# An antibody Fv against UPF0235 protein KGY41_05715

The binder covered a patch of the *Desulfovermiculus* UPF0235 protein KGY41_05715 made up of a helix end, the basic loop after it, and a neighbouring strand, loop and helix. All structures, and every gain, loss or tie described here, were computed rather than measured.

Target sequence: MYKADQCIQPQSQGCQIRIWVQPGAKKTELAGLYQGCIKVRLKAPPVDNKANRELVAFLAHTLGLKPRHIRLTSGQNSRKKIFHIQMDAQPDVSSLRRALCP

Starting Fv: VH: EVQLVESGPALVKPTQTLTLTCSFSGFSQSTTKTSDSWIRQPPGKALEWLALIYRSIVGTYITYSSSLKTRLTISKDTSKSQVVLTMTNMDPVDTATYYCARNEDDDESDDDYFDLWGRGTLVTVSS VL: QPVLTQPPSASGTPGQRVTISCSGSSSNIGGNHVSWYQQVPGTAPKLLIYGNDKRPSGVPDRFSGSKSATSASLAISGLQSEDEADYYCAARDRSNNDIVVFGGGTKLTVL

Modelled complex:
């Protein structure tokens, strides 16, 4: 049983997603759910702006968005990160869930 | 290969609403990584960006020129392969060639640039 | 008034190298990539340079772009008569709702 609704919270102009980063991976990839977060294996450690930009680029590619649509709102130097995805209307939650939790 | 064709009235009276349609043909259905824009150029003057629409599998993102946003509406109908711009309260200073333009996605860039342009359509706003 | 400043005109003779400047600010060129467009009179604009210095397929390598701080430059080496056109720089501007702003354009005359 996965609880993607705990990781994806719709907002009036987009949504909030919670990410758990597992560093030191051979490749950056989605890795299911962990502690109420979408787990991402990341090649780089989740510290400083370079690793955060790599994660933003990965999420943008996964969701078909531009990097500027994805804003880190919490956890700049933490494994647990919170992102805001900006859109003009509420996102299609079913499509978000399918893209992030395959 | 993707082709863009603008269509709409060549002549509009002041205060009327302009509706322009950009039709695409010969394209793939990869709509999750494509942005479409309207850009205008008054005769003998510089290019001016008006509006952008970008669709992702998770939603739609729209941006308007800040000085014109109260007069502009952009929409995209993928079933008809069209992007539509509506501009209210036309004035003689809005006389321009109107272009639709497209950016095929570049995941490594957060840039908006226009690698594909339509031929443009001249709209004259007369008295 | 265009946010990006270009010289209104430039000229050169065949074979020369011509440079067109584009001046902006930290909210546009300073933080974002620059693109350049060529417009032959009576035609639609055509992309020449994106990502500051990258050429799309079909653009001759005598066209090159560069960026330093808040300014960008388009260089045309080996100038040819068909290069006579208007040239525009463009960049996204964070201080203006993240819209794309264009330079005022430079009319290049080939003597």
């Amino acid at each position: 049983m996965y609880k993607a609704d705990q990781c994806i919270q719709p907002q009036s102009q987009g949504c909030q997603i919670r990410i758990w980063v597992q560093p030191g991976a051979k490749k950056t990839e989605l890795a299911g759910l962990y502690q109420g977060c979408i787990k991402v294996r990341l090649k780089a450690p989740p510290v400083d702006n370079k690793a955060n930009r790599e994660l933003v680029a990965f999420l943008a590619h996964t969701l078909g968005l531009k990097p500027r649509h994805i804003r880190l709102t919490s956890g700049q130097n933490s494994r647990k990160k919170i992102f805001h995805i900006q859109m003009d209307a509420q996102p299609d939650v079913s499509s978000l869930r399918r893209a992030l939790c395959p | 290969e993707v082709q863009l064709v603008e269509s709409g009235p060549a002549l509009v009276k002041p205060t009327q609403t302009l509706t322009l349609t950009c039709s695409f043909s010969g394209f793939s259905q990869s709509t999750t990584k494509t942005s479409d824009s309207w850009i205008r150029q008054p005769p003998g003057k510089a290019l001016e960006w008006l509006a952008l629409i970008y669709r992702s599998i998770v939603g739609t993102y729209i941006t308007y020129s800040s000085s014109l946003k109260t007069r502009l509406t952009i929409s995209k109908d993928t079933s008809k392969s069209q992007v539509v711009l509506t501009m209210t309260n036309m004035d003689p200073v809005d006389t321009a060639t109107y272009y639709c333009a497209r950016n095929e996605d570049d995941d490594e860039s957060d840039d908006d640039y226009f690698d594909l342009w339509g031929r443009g359509t001249l709209v004259t706003v007369s008295s | 008034q265009p946010v990006l400043t270009q010289p209104p005109s430039a000229s050169g003779t065949p074979g020369q190298r011509v440079t067109i400047s584009c001046s902006g600010s930290s909210s546009n060129i300073g933080g974002n990539h620059v693109s350049w467009y060529q417009q032959v009179p009576g035609t639609a604009p055509k992309l020449l340079i994106y990502g500051n210095d990258k050429r799309p397929s079909g653009v001759p390598d005598r066209f090159s772009g560069s960026k330093s701080a808040t300014s960008a430059s388009l260089a045309i080496s080996g100038l040819q008569s068909e290069d006579e056109a208007d040239y525009y720089c463009a960049a996204r501007d964070r201080s203006n709702n993240d819209i794309v702003v264009f330079g005022g354009g430079t009319k290049l005359t080939v003597l």

Numbering is sequential along each chain, not an antibody scheme. At the start, heavy-chain CDR-H2 lay against target L63, L65, M87 and L96, while the acidic CDR-H3 faced target H61 and R68. Each mutant was built on the running best and compared with it.

## Heavy-chain I57V + V58Q

In CDR-H2, I57 touched target L63 and hydrogen-bonded through its backbone to S95. V58 sat against target L65, M87, S95 and L96, with a backbone hydrogen bond to D92. I57V + V58Q was predicted to impair binding.

V57 only grazed target S95. Q58 hydrogen-bonded to target L63 and S95 but lost M87 and D92. A polar amide may suit this greasy patch poorly, though the changes were not separated.

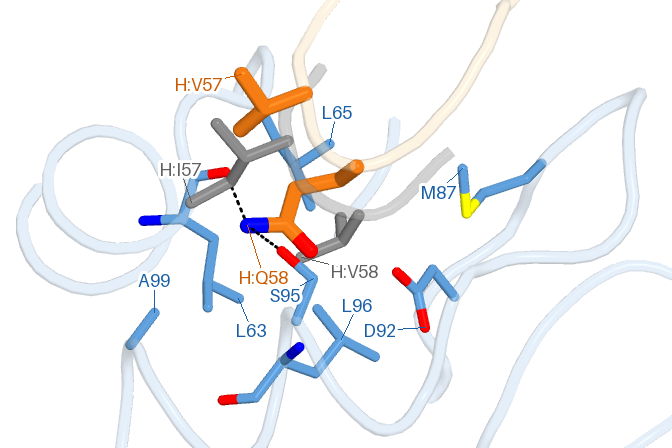
Heavy-chain I57V + V58Q near target L63, L65, M87 and L96, with old side chains gray, new ones orange and target residues blue. These views use one predicted model apiece and draw its polar contacts as dashes; the discussion ignores those that don't recur across predictions.

## Heavy-chain D112Y

D112, in CDR-H3, formed a salt bridge with target R68. It was changed to tyrosine, and the predicted outcome for binding was about the same, so the running best stayed.

Y112 lay against target K66. Heavy-chain D110 also lost its salt bridge to target R68, while heavy-chain T63 gained a hydrogen bond there. The new contacts may have offset the lost charge pairs.

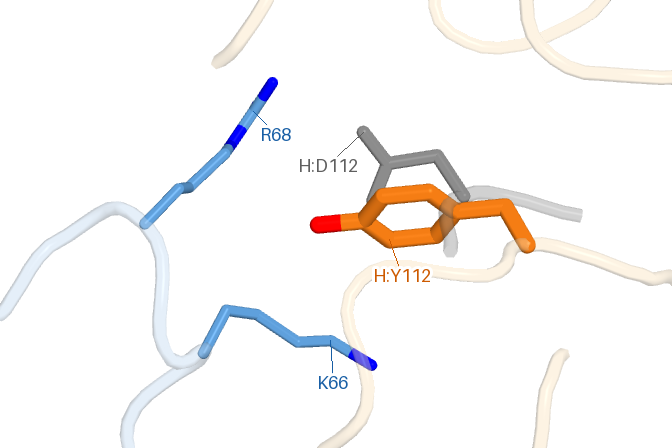
Heavy-chain D112Y with target K66 and R68.

## Heavy-chain S56E + D110Y

S56, in CDR-H2, touched target G64 and L65. D110, in CDR-H3, rested against target P67 and held R68 by a salt bridge and backbone hydrogen bonds. The mutant was a large predicted regression from the running best.

It could not be placed reliably on the target. Removing the carboxylate from beside R68, or crowding L65 with a charge, could each have contributed.

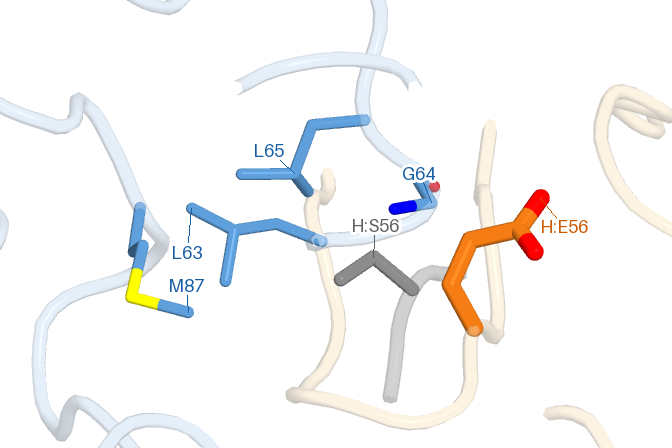
Heavy-chain S56E with target L63, G64, L65 and M87.

## Heavy-chain D112N

This change replaced the aspartate paired with target R68 by an uncharged amide. With D112N, the binder was predicted to hold the target less firmly.

N112 hardly reached R68, and heavy-chain S56 lost touch with target L65. Asparagine apparently gave up the salt bridge without the compensating contacts seen with tyrosine.

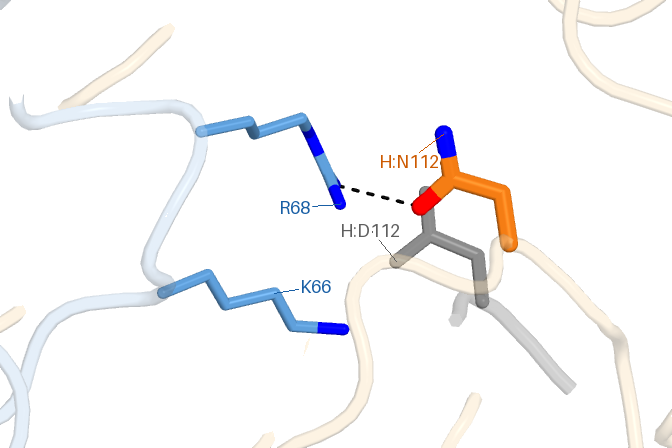
Heavy-chain D112N with target K66 and R68.

## Heavy-chain I57M + N103Q + light-chain R92E

Heavy-chain I57 touched target L63 and S95, and N103 in CDR-H3 brushed target K66. Light-chain R92, in CDR-L3, lay against the like-charged target R68. Together the changes were expected to weaken binding.

M57 lost target L63, Q103 hydrogen-bonded to target K66, and E92 found no lasting partner. The lost hydrophobic contact may have outweighed any relief of repulsion, but no change was isolated.

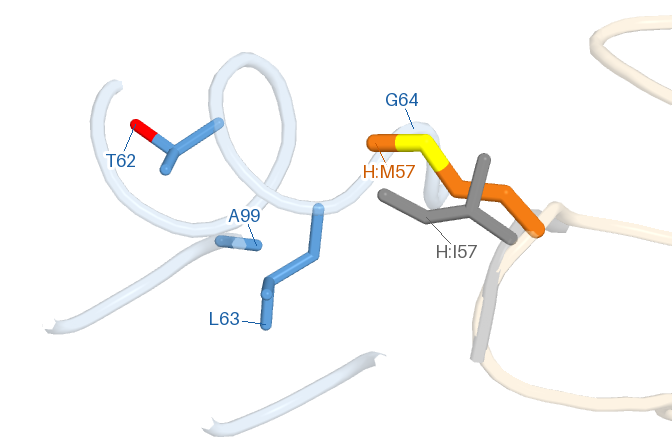
Heavy-chain I57M with target T62, L63, G64 and A99.

## Heavy-chain D110S

D110, which gripped target P67 and R68, was changed to serine. The computed outcome was a decline in binding.

S110 kept none of those contacts and merely skimmed target K66. A short, neutral side chain cannot form the salt bridge, which likely helped seat this part of CDR-H3.

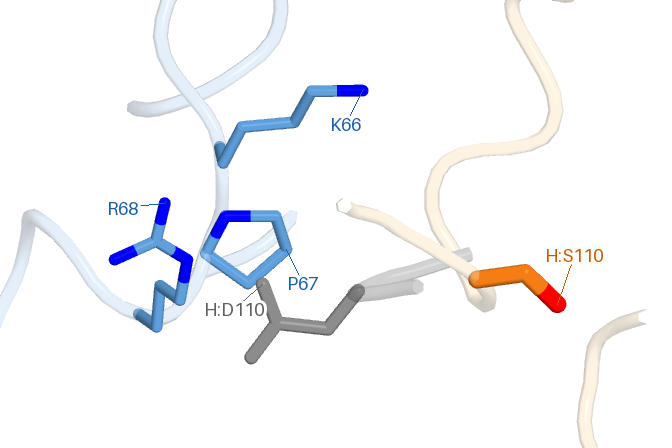
Heavy-chain D110S with target K66, P67 and R68.

## Heavy-chain K33R

K33, in CDR-H1, made only glancing contact with target H61. K33R was a predicted improvement and became the running best.

R33 settled against target G64. The charge was unchanged, so the gain probably came from arginine's longer reach and flat guanidinium group, which can lie against the exposed backbone of a glycine.

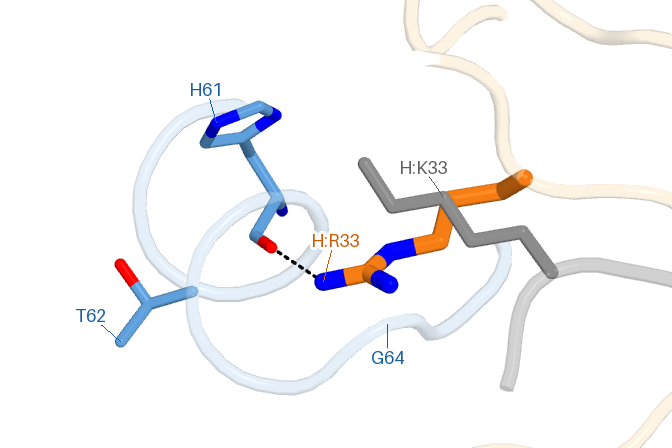
Heavy-chain K33R with target H61, T62 and G64.

## Heavy-chain S35L + D110Q

S35, in CDR-H1, brushed target K66, and D110 held target P67 and R68. With S35L + D110Q, the modelled binder held the target far less firmly.

L35 made no consistent contact, and Q110 only grazed target K66. Heavy-chain D105 lost its salt bridge to that lysine, and heavy-chain R33 came close to its like charge. Losing D110 again seemed costly, although S35L may have shared the blame.

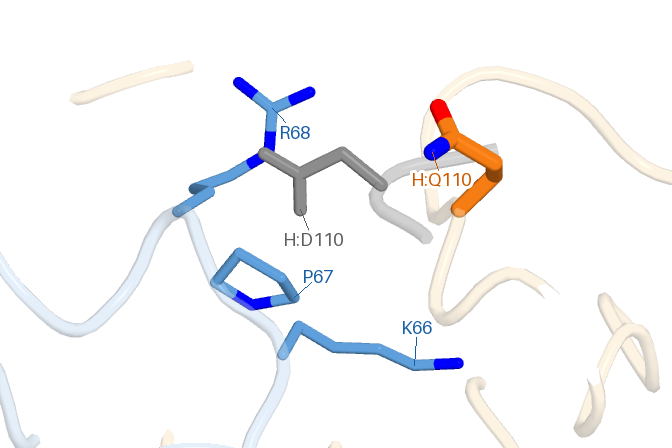
Heavy-chain D110Q with target K66, P67 and R68.

## Heavy-chain D105Y + E108M

In CDR-H3, D105 formed a salt bridge with target K66, and E108 touched and hydrogen-bonded to target H61. D105Y + E108M was predicted to improve binding, and both changes were carried forward.

Y105 lay along target K66 and hydrogen-bonded to the backbone of G64, while M108 reached A57 on the target helix. Covering nonpolar surface may have been worth more than the exposed polar contacts it replaced. Neither change was tested alone.

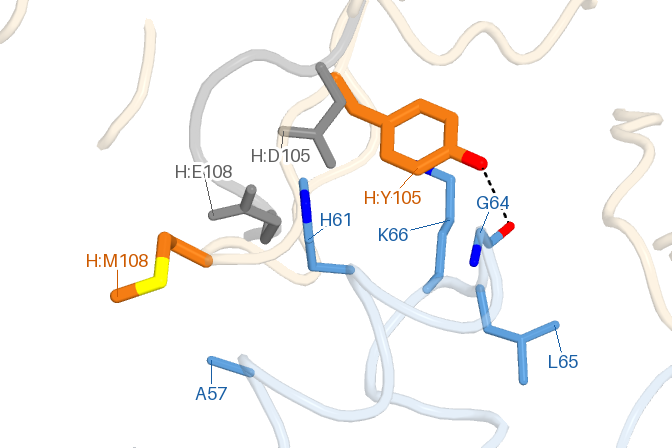
Heavy-chain D105Y + E108M with target A57, H61, G64 and K66.

## Heavy-chain R33S + S56Q + D112I

R33 now touched target H61 and G64 and hydrogen-bonded to the H61 backbone. S56 lay against target G64 and L65, and D112 paired with both K66 and R68. All three were changed, and the predicted outcome was a steep decline.

No dependable binding arrangement emerged. Shortening R33, enlarging S56 and removing the D112 charge disturbed three loops at once, so the cause could not be assigned.

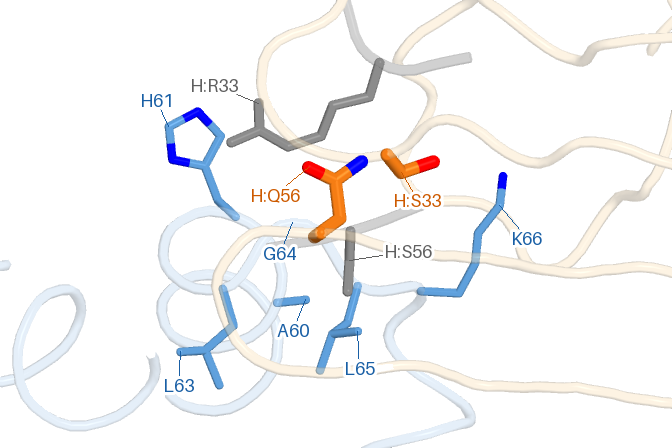
Heavy-chain R33S + S56Q with target H61, G64, L65 and K66.

## Heavy-chain V58Q + D107P

V58 sat against target L65, S95 and L96, while D107 in CDR-H3 touched and hydrogen-bonded to target H61. The mutant was computed to fall far behind the running best.

Its position on the target was too uncertain to read contacts from. Glutamine again brought polarity to a hydrophobic patch, and proline could not keep the aspartate's hydrogen bond, so either may have hurt.

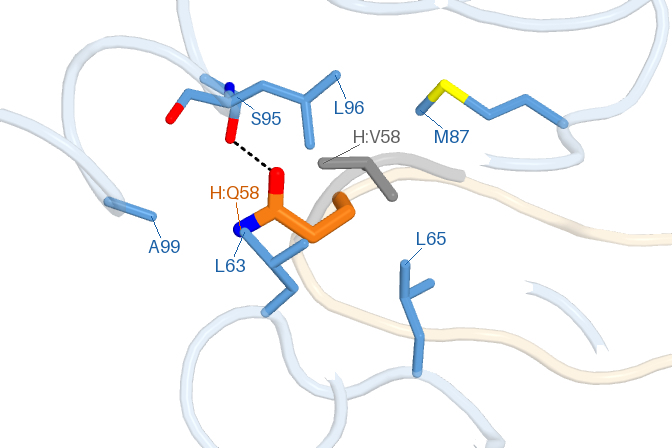
Heavy-chain V58Q with target L65, M87, S95 and L96.

## Heavy-chain Y61R + light-chain D98Y

Heavy-chain Y61, in CDR-H2, rested against target L65, H69 and Q86 and hydrogen-bonded to the Q86 backbone. Light-chain D98, in CDR-L3, touched target R68. With both changes, the binder was expected to hold the target much less firmly.

R61 gained a hydrogen bond to target H69 and a salt bridge with D88, but lost L65 and the backbone bond. Y98 still touched target R68. The new polar contacts may have been a poor trade for the ring, though removing an acid near R68 could also have mattered.

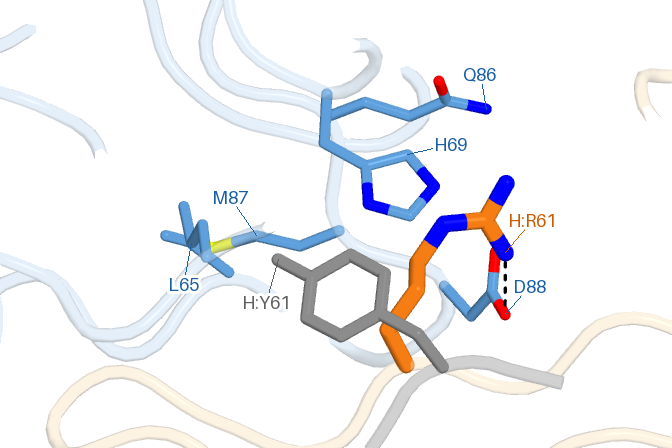
Heavy-chain Y61R with target L65, H69, Q86 and D88.

## Heavy-chain D107P

Here D107, hydrogen-bonded to target H61, was changed on its own. D107P was computed to impair binding.

P107 touched target A60 and H61 but lost the hydrogen bond, and may also have constrained the loop. The drop was smaller than with V58Q + D107P, suggesting that V58Q had added a cost of its own.

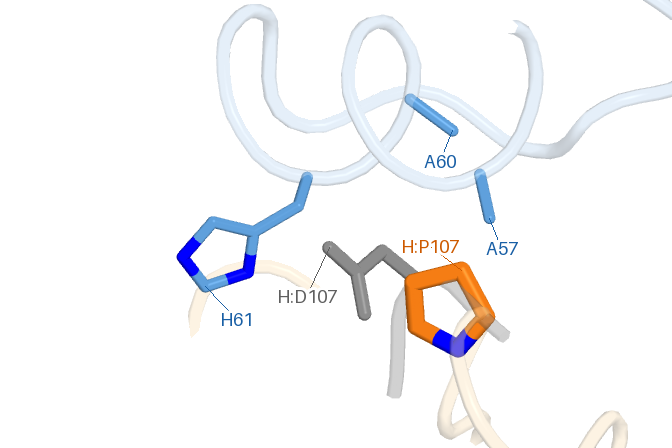
Heavy-chain D107P with target A57, A60 and H61.

## Heavy-chain T32L + I57V + light-chain R94D

Heavy-chain I57 touched target L63. Neither heavy-chain T32, in CDR-H1, nor light-chain R94, in CDR-L3, made lasting contact. The predicted outcome of changing all three was an improvement, and the mutant became the running best.

L32 covered target G64. V57 nestled among target L63, S95, L96 and A99, with a backbone hydrogen bond to L63, and heavy-chain V58 regained its backbone bond to target D92. Light-chain D94 stayed out of contact.

The smaller valine may have let CDR-H2 sit more closely. It had not done so beside Q58, however, so its fit seemed to depend on context, and no single change could take the credit.

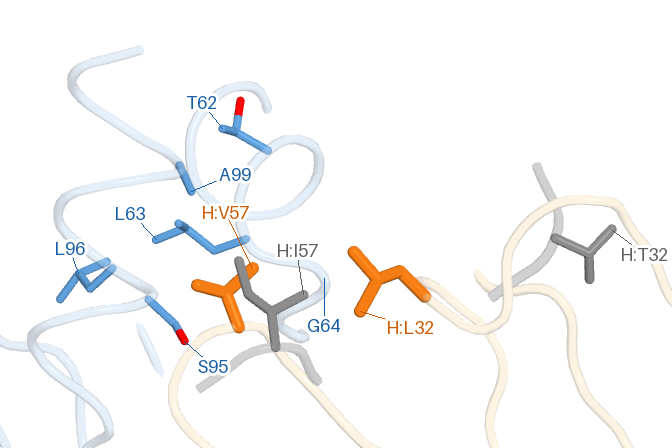
Heavy-chain T32L + I57V with target L63, G64, S95, L96 and A99.

## Light-chain N96L

N96, in CDR-L3, had no regular contact with the target. N96L left predicted binding about level with the running best and was not kept.

L96 also stayed clear of the target, which probably explains the tie.

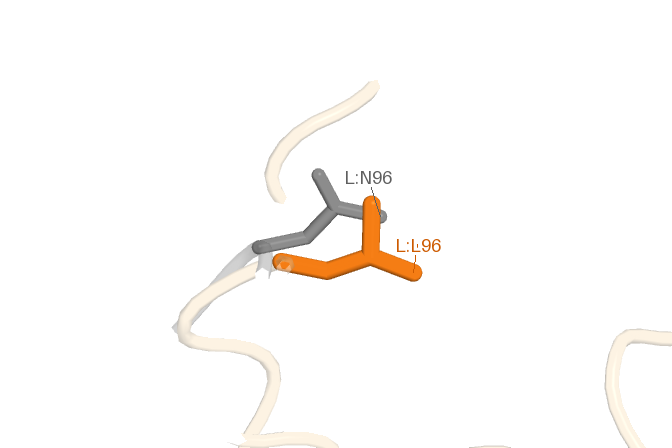
Light-chain N96L, with no target residue close enough to be drawn.

## The final design

The best design combined heavy-chain T32L + K33R + I57V + D105Y + E108M with light-chain R94D. It was predicted to bind far better than the starting Fv, with a confidently modelled interface.

Final Fv: VH: EVQLVESGPALVKPTQTLTLTCSFSGFSQSTLRTSDSWIRQPPGKALEWLALIYRSVVGTYITYSSSLKTRLTISKDTSKSQVVLTMTNMDPVDTATYYCARNEYDDMSDDDYFDLWGRGTLVTVSS VL: QPVLTQPPSASGTPGQRVTISCSGSSSNIGGNHVSWYQQVPGTAPKLLIYGNDKRPSGVPDRFSGSKSATSASLAISGLQSEDEADYYCAARDDSNNDIVVFGGGTKLTVL

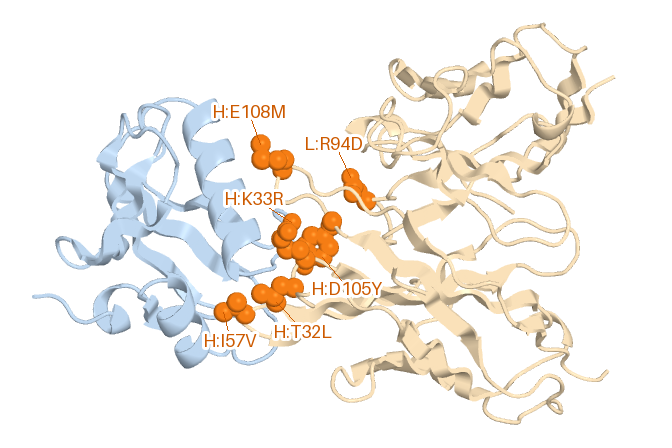
The final complex, with the target pale blue, the binder pale orange and side chains that differ from the start as orange spheres.

## What the predictions favored

The heavy chain carried the interface. Against the hydrophobic patch of target L63, I85, M87, L96 and A99, the predictions favored compact nonpolar residues, heavy-chain V57 and V58, with their backbones bonded to target L63 and D92. Heavy-chain Y54 and Y61 covered target L65 and H69, beside the small S56.

At the basic loop, they favored aspartate at heavy-chain 110 for target R68. Heavy-chain 112 did well with aspartate and tolerated tyrosine. Around target A57, H61 and G64, they favored heavy-chain R33 and the hydrogen-bonding D107, along with the larger, more hydrophobic heavy-chain L32, Y105 and M108, though these three were tested only in combinations.

The heavy-chain changes to avoid were D110S, D112N, D107P and probably V58Q. Other replacements of heavy-chain D110, larger residues at 56, and I57M, Y61R, R33S and S35L appeared only in combinations predicted to bind less well, so they remained suspect rather than individually ruled out.